# A nanobody against the helical face of PatD

A phenylalanine sits near the middle of this site on PatD, a bacterial heterocyst frequency control protein, with nonpolar side chains to one side and acidic ones around the rim. The binder is a nanobody. Nothing here has been tested at the bench: the structures and all effects on binding are computed predictions.

Target: MLPTLHQNAYQKLLTLLRGLREQLDSPNSRVTVIQEKFQQIQQVFQEEVMLLESDELEGTFASHFQSMQTEMHRALRLLGTDILFLRSSKQAATSEQRLAAIRDRVDNSIGFCQAILTFESE

Starting nanobody: QVQLQESGGGLVQAGGSLRLSCAASGNISNIKSMGWYRQAPGKERELVAGIVLDFLKIYADSVKGRFTISRDNAKNTVYLQMNSLKPEDTAVYYCAVLGNYNLYRPGGKAYWGQGTQVTVSS

The predicted pose of the binder on its target:
């Protein structure tokens, strides 16, 4: 298990990602609501998750934690790009294709956070 | 295409052990996570154990402390060591590999093995 500070930050991120995922399934979902929920995710990531230190972590787990942070950062940047392009879509078919891709990226990010929060130390 | 070769299932008495193996071959460069799932008669398939990023190991609560997942990266093989087996562990066990991190919701990008029967008698 991660230290309590690290767990709390990733749990907060996971809760927000789940909130976004639920919004993406709403039949009347608006792009502005999706963007607002993503802004909350970016804020928690920047202000709490990115500031987590690996110095208190021992051995190979410190390097594994840095890999986790790097991959989470990349996943959220890609998600942000897809959400940005959703606003510029004017055709219904293109918008649904982009929404499907966004759902996949959010599901991937949720799965990653779940693994980070539930892994078993050896 | 990814091909999975499972082995190691069988009949065992309660309290016994089995080791399942799953070898992956083909286009394996895009694998992000691997896992073992099981399906008992009349139940939905459930995640038993998984590996994300080659080091994050996760387990279902019902198997924690009894089952151990491991990976041999040189052979692209994942193992499930199953100790202290109980009759409720009886199921068909499936190996899966994913191009994403979401072991709880593998979706259409997962590759599945054929399944191997594990039967635990009283």
């Amino acid at each position: 298990m991660l230290p309590t500070l690290h767990q709390n930050a990733y749990q907060k991120l996971l809760t927000l990602l789940r909130g976004l995922r639920e919004q993406l399934d709403s039949p009347n979902s608006r792009v502005t609501v999706i963007q607002e929920k993503f802004q909350q995710i970016q804020q928690v990531f920047q202000e709490e998750v990115m500031l987590l230190e690996s110095d208190e972590l021992e051995g190979t787990f410190a390097s594994h934690f840095q890999s986790m942070q790097t991959e989470m950062h990349r996943a959220l940047r890609l998600l942000g790009t897809d959400i940005l392009f959703l606003r510029s879509s004017k055709q219904a078919a293109t918008s649904e294709q982009r929404l499907a891709a966004i759902r996949d990226r959010v599901d991937n990010s949720i799965g990653f956070c779940q693994a980070i929060l539930t892994f078993e130390s050896e | 295409q990814v091909q999975l070769q499972e082995s190691g299932g069988g009949l065992v008495q309660a309290g016994g052990s089995l080791r399942l193996s799953c070898a992956a071959s083909g286009n394996i460069s895009n694998i992000k996570s691997m896992g073992w799932y099981r399906q008992a008669p009349g139940k939905e398939r459930e995640l038993v154990a998984g590996i994300v990023l080659d080091f994050l190991k996760i387990y279902a609560d019902s198997v924690k402390g009894r089952f151990t997942i491991s990976r041999d990266n040189a052979k692209n093989t994942v193992y499930l060591q199953m100790n202290s087996l109980k009759p409720e562990d009886t199921a068909v066990y499936y190996c899966a590999v994913l191009g994403n991190y979401n072991l709880y919701r593998p979706g259409g990008k997962a590759y599945w093995g054929q399944g191997t029967q594990v039967t635990v008698s009283s």

Numbering runs sequentially along each chain, not by an antibody scheme. At the outset, the binder's CDR2 loop covers target Met68, Phe112, Ala115 and Phe119, while its CDR3 loop lies against target Glu71, Asp107 and Asn108. Each trial mutates the best design so far, called the parent.

## The patch around target Phe112

Is K57T+I58T+N100S+Y101F likely to make the binder stickier toward the target? No, it is likely far less sticky, and the starting design remains the parent. In that design, binder Ile58 rests on target Ala115 and Phe119, and binder Tyr101 hydrogen-bonds to target Glu71. Threonine offers less nonpolar surface and phenylalanine lacks the hydroxyl, but the variant has no reliable pose, and blame cannot be divided among the four mutations.

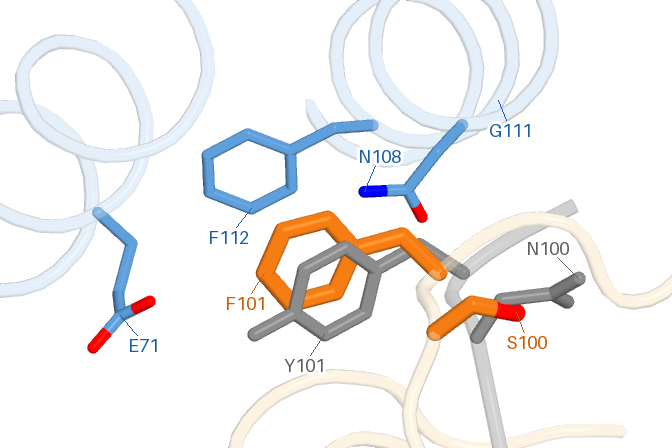
Y101F and N100S near target Glu71, Asn108 and Phe112, with old side chains in gray, new ones in orange and target residues in blue. Only one of the repeated predictions is pictured each time, with dashes for its possible hydrogen bonds; the description keeps to bonds found in a majority of the models.

Does F55W+Y101L reduce the binder's affinity for the target? No, it is predicted to raise it, and this variant becomes the parent. In CDR2, the larger Trp55 keeps phenylalanine's contacts with target His64 and Met68 and extends to Thr60 and Phe61. In CDR3, Leu101 gives up the hydrogen bond to target Glu71 but stays against Phe112 and keeps the backbone bond to Asn108. Target Glu71 now forms a salt bridge with binder Lys32, although binder Lys57 loses its backbone bond to Glu120. Either mutation, or both, could supply the gain.

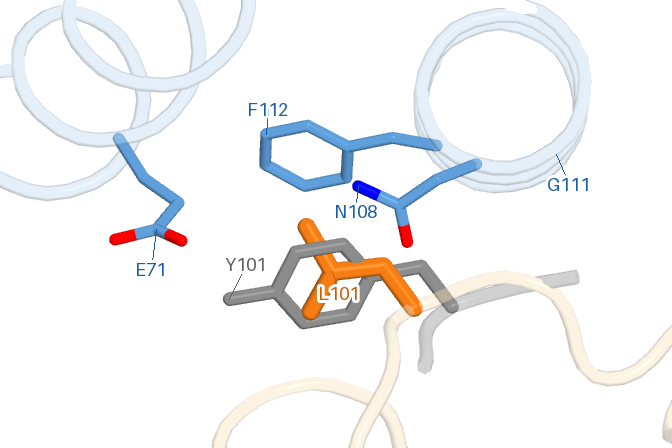
Y101L beside target Glu71, Asn108 and Phe112.

If L56M went into the binder, would the complex be more or less stable? More stable, the model predicts, so Met56 is carried forward. Leucine touched target Phe112, Ala115, Ile116 and Phe119; methionine touches Met68 in place of Phe112 and keeps the rest. The backbone bond from binder Lys57 to target Glu120 also returns. A flexible, unbranched side chain probably fits this nonpolar patch more easily and lets the neighboring backbone settle.

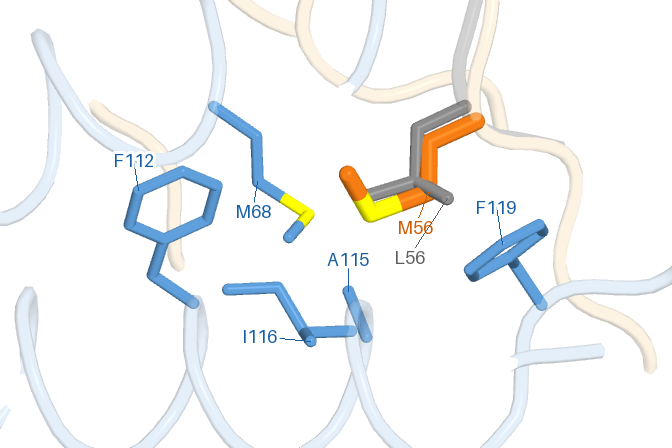
L56M among target Met68, Phe112, Ala115, Ile116 and Phe119.

## Where CDR2 and CDR3 meet the helices

Is V52M+M56E+Y59R+L101R likely to make the binder stickier? No, likely much less sticky, and the parent stays. The pose shifts: binder Glu56 leaves methionine's patch for target Phe61 and His64, and Met52 lacks valine's contact with target Phe112. Binder Arg59 and Arg101 form salt bridges with target Glu120 and Glu71, but these may not repay the cost of putting a charge where a nonpolar side chain was nestled.

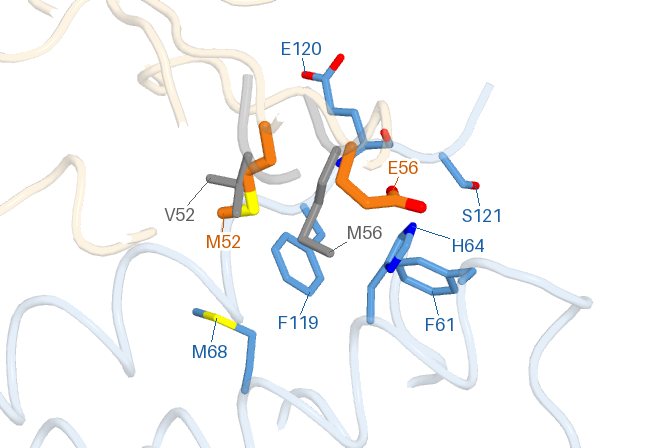
M56E and V52M near target Phe61, His64, Met68 and Phe119, with the old binder laid onto the new pose.

Does V52I+K57T+N102D+Y104R reduce affinity? Yes, the predicted drop is large, and the mutations are discarded. In the parent's CDR3, Asn102 hydrogen-bonds to the backbone of target Asp107, and Tyr104 lies along target Gly111 and Gln114 while bonding to Thr118. Aspartate at 102 could be repelled by Asp107, but with no trustworthy pose this is only a guess.

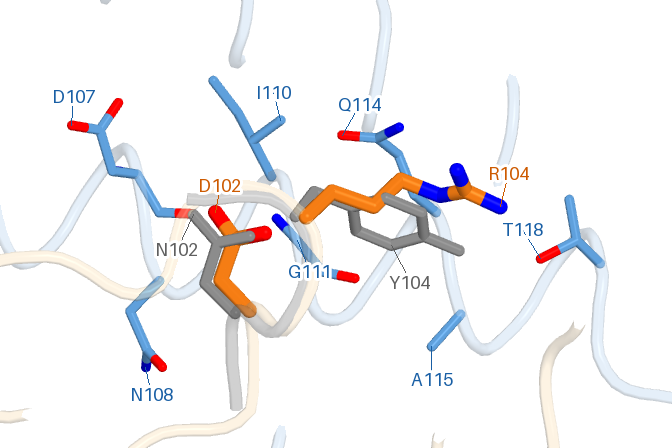
Y104R and N102D near target Asp107, Gly111, Gln114 and Thr118, with the variant laid onto the parent's pose.

With W55L+M56L+K57T+L101Y, would the complex be more or less stable? Far less stable by prediction, so the parent stands. The model cannot place this variant with confidence. The set undoes both Met56 and Leu101 and shrinks binder Trp55, which covers target His64, Met68 and Phe119. Lost nonpolar coverage is a plausible cause, though K57T is present too.

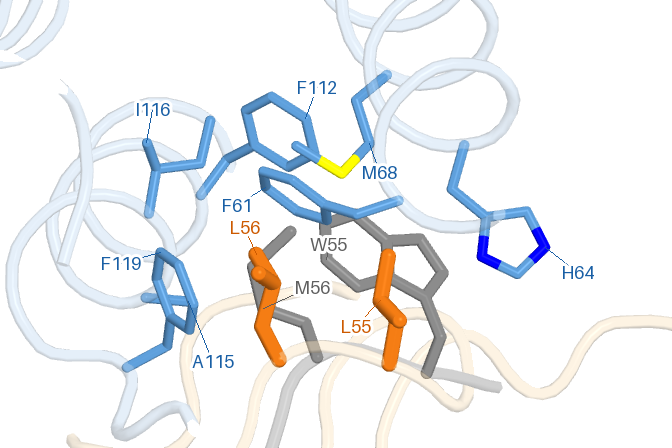
M56L and W55L near target His64, Met68, Ile116 and Phe119.

## The acidic rim

Is K57T alone likely to make the binder stickier? No, likely less sticky, and Lys57 is retained. Binder Thr57 preserves the backbone-to-backbone bond with target Glu120 and even adds a side-chain bond to that backbone, so the contacts do not explain the loss. A positive charge may suit the neighborhood of target Glu120 and Glu122. This mutation may also have contributed to the earlier losses in which it took part.

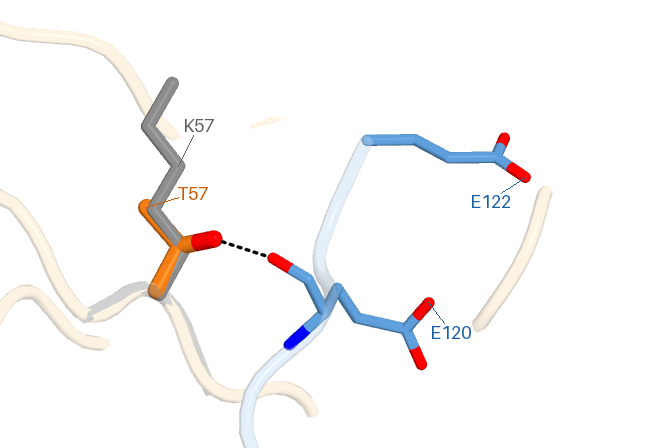
K57T beside target Glu120 and Glu122.

Does K57R+Y59L+N100G+N102H reduce affinity? No, predicted affinity is about the same, and the parent is kept. Binder Arg57 retains the charge and the bond to target Glu120 while reaching the backbone of Glu122. Binder Leu59 touches Glu120 as tyrosine did, and position 100 still only grazes target Asn108. Binder His102 stays against target Asp107 and Gly111 without asparagine's hydrogen bond. These positions seem to allow some variation, although gains and losses could be canceling.

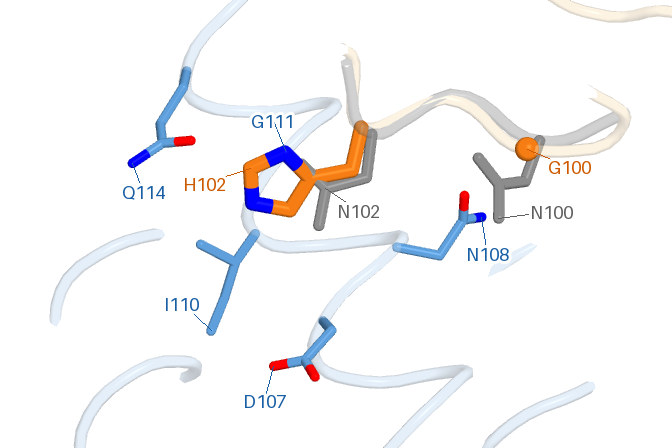
N102H and N100G near target Asp107, Asn108 and Gly111.

## Binder position 101 and its surroundings

If V52A+L53Y+L101Q+Y104D went in, would the complex be more or less stable? The model expects it to be much less stable, and the parent remains. No dependable pose emerges. Binder Val52, Leu53 and Leu101 all touch target Phe112 in the parent, and they become smaller, bulkier and polar, respectively. Disrupting that cluster is a reasonable explanation, but swapping the ring of binder Tyr104 for a charge may matter as well.

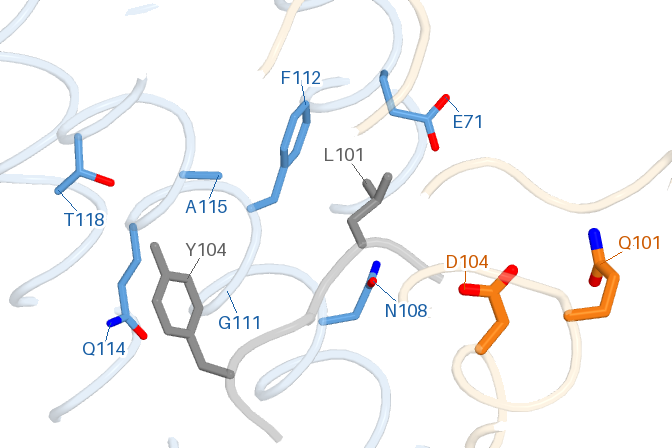
Y104D and L101Q near target Glu71, Phe112 and Gln114, with the variant laid onto the parent's pose.

Is N100W+L101R likely to make the binder stickier? No, likely far less sticky, so neither is adopted. Binder Trp100 spreads over target Asp104, Asp107 and Asn108, where asparagine hardly made contact. Binder Arg101 still touches target Phe112 and forms a salt bridge with Glu71, but binder Lys32 loses its own, as in the earlier Arg101 variant. Arginine may simply trade one ion pair for another, while tryptophan may shield acidic groups from water.

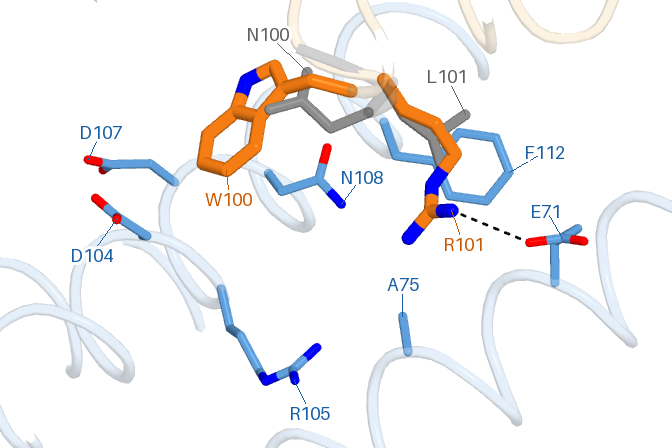
L101R and N100W near target Glu71, Asp104, Asp107 and Asn108.

Does W55F+M56L+N100S+L101F reduce affinity? Yes, sharply in the prediction, and the parent is unchanged. Binder Phe55 touches target Phe61 instead of Phe119, Leu56 meets the same partners as methionine, and Phe101 stays against target Glu71 and Phe112. Such similar contacts do little to explain the drop. Exact shape may count for more than nonpolar character alone.

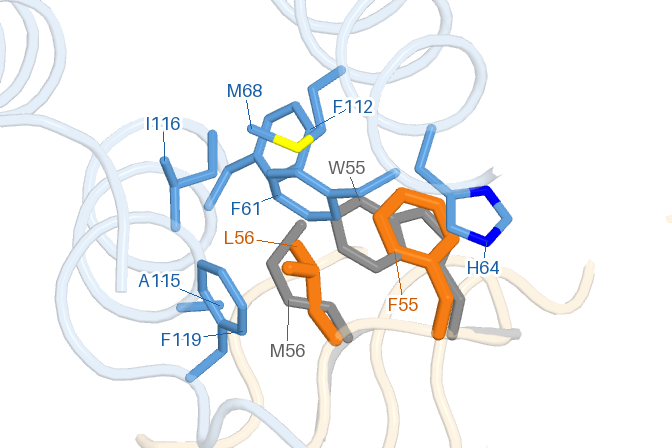
M56L and W55F near target Phe61, His64, Met68 and Phe119.

## The helix end at target Phe119

Would I58P+L101M leave the complex more or less stable? Far less stable, as modelled, and both are dropped. Binder Pro58 loses isoleucine's hold on target Ala115 and Phe119 and merely brushes Thr118. Binder Met101 keeps target Phe112 and the bond to Asn108 but leaves Glu71. Proline's constrained backbone may distort CDR2, whose Val52 and Met56 also change partners, though its effect is not isolated.

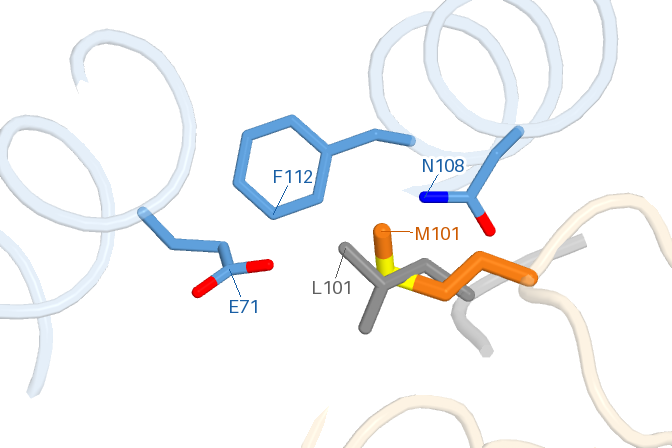
L101M beside target Glu71, Asn108 and Phe112.

Is I28L+I58L+R105K+K109Y likely to make the binder stickier? Yes, likely stickier, and all four pass into the new parent. Binder Leu58 meets target Ala115 and Phe119 as isoleucine did, perhaps with a better fit. Binder Lys105 forms a salt bridge with target Asp107, despite nearby Arg21, whereas the parent's arginine had no steady contact. Binder position 28 stays off the target, and 109 only skims target Asp104. The salt bridge is an appealing explanation, but no single mutation can be credited.

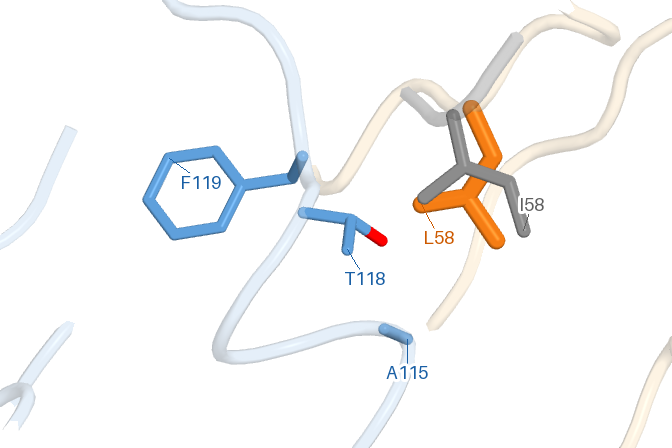
I58L beside target Ala115, Thr118 and Phe119.

Does V52M+K57Y reduce affinity? Yes, the computed loss is large, and the parent holds. Binder Met52 adds target Ala115 to valine's contact with Phe112. Binder Tyr57, however, lacks the backbone bond to target Glu120, while binder Leu58 and Tyr59 let go of target Phe119 and Glu120. This edge of CDR2 appears to loosen, whether from the change at 57 or from crowding at 52.

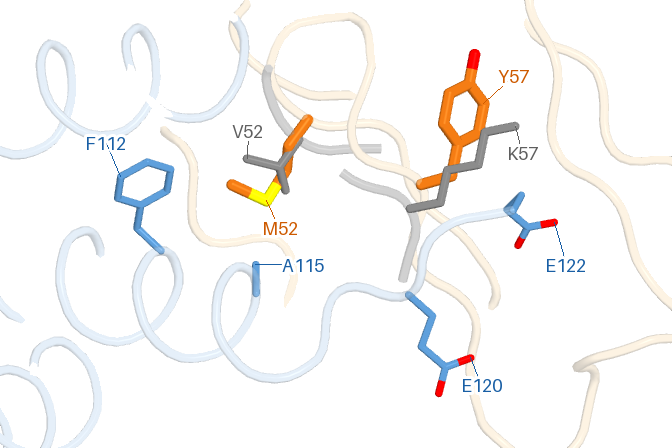
V52M and K57Y near target Phe112, Ala115 and Glu120.

With L58F, would the complex be more or less stable? It is predicted to be far less stable, so Leu58 stays. The ring keeps target Ala115 and Phe119 and adds Thr118, but binder Met56 loses target Met68, and binder Tyr104 loses target Gln114. The extra bulk probably nudges both loops out of their best fit.

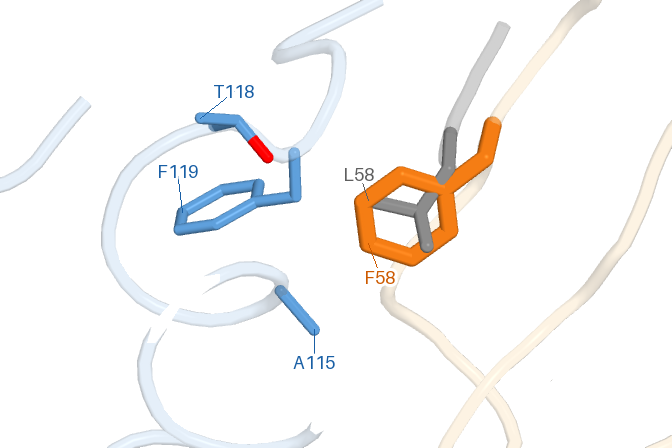
L58F beside target Ala115, Thr118 and Phe119.

## The whole interface

The best design carries I28L+F55W+L56M+I58L+Y101L+R105K+K109Y. It is predicted to bind far better than the starting nanobody, with a confidently modelled interface.

Final nanobody: QVQLQESGGGLVQAGGSLRLSCAASGNLSNIKSMGWYRQAPGKERELVAGIVLDWMKLYADSVKGRFTISRDNAKNTVYLQMNSLKPEDTAVYYCAVLGNLNLYKPGGYAYWGQGTQVTVSS

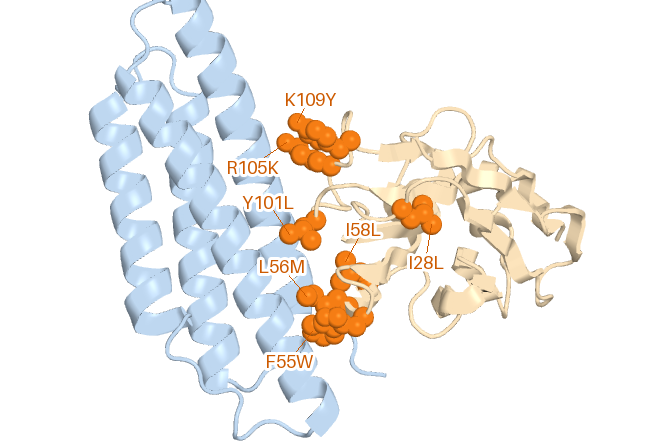
The final complex, with the target in pale blue, the binder in pale orange and side chains that differ from the start as orange spheres.

The predictions favor closely fitted nonpolar cover over target Met68, Phe112, Ala115, Ile116 and Phe119. On the binder, that means flexible methionine at 56 and a medium aliphatic side chain at 58, the choices best supported by single mutations. The favored combination also has tryptophan at 55, reaching target Phe61 and His64, and Val52, Leu53 and Leu101 around target Phe112.

At the rim, the predictions favor positive side chains near the target's acids: binder Lys32 by Glu71, Lys105 by Asp107, and Lys64 and a basic residue at 57 by Glu120. Backbone bonds from binder 57 to target Glu120 and from binder 101 to target Asn108 accompany this fit.

They disfavor threonine at binder 57 and phenylalanine at 58 and, less certainly, proline at 58, methionine at 52 and charges at 56 or 101. On this surface, an added contact is no assurance of better predicted binding, especially when it displaces contacts already in place.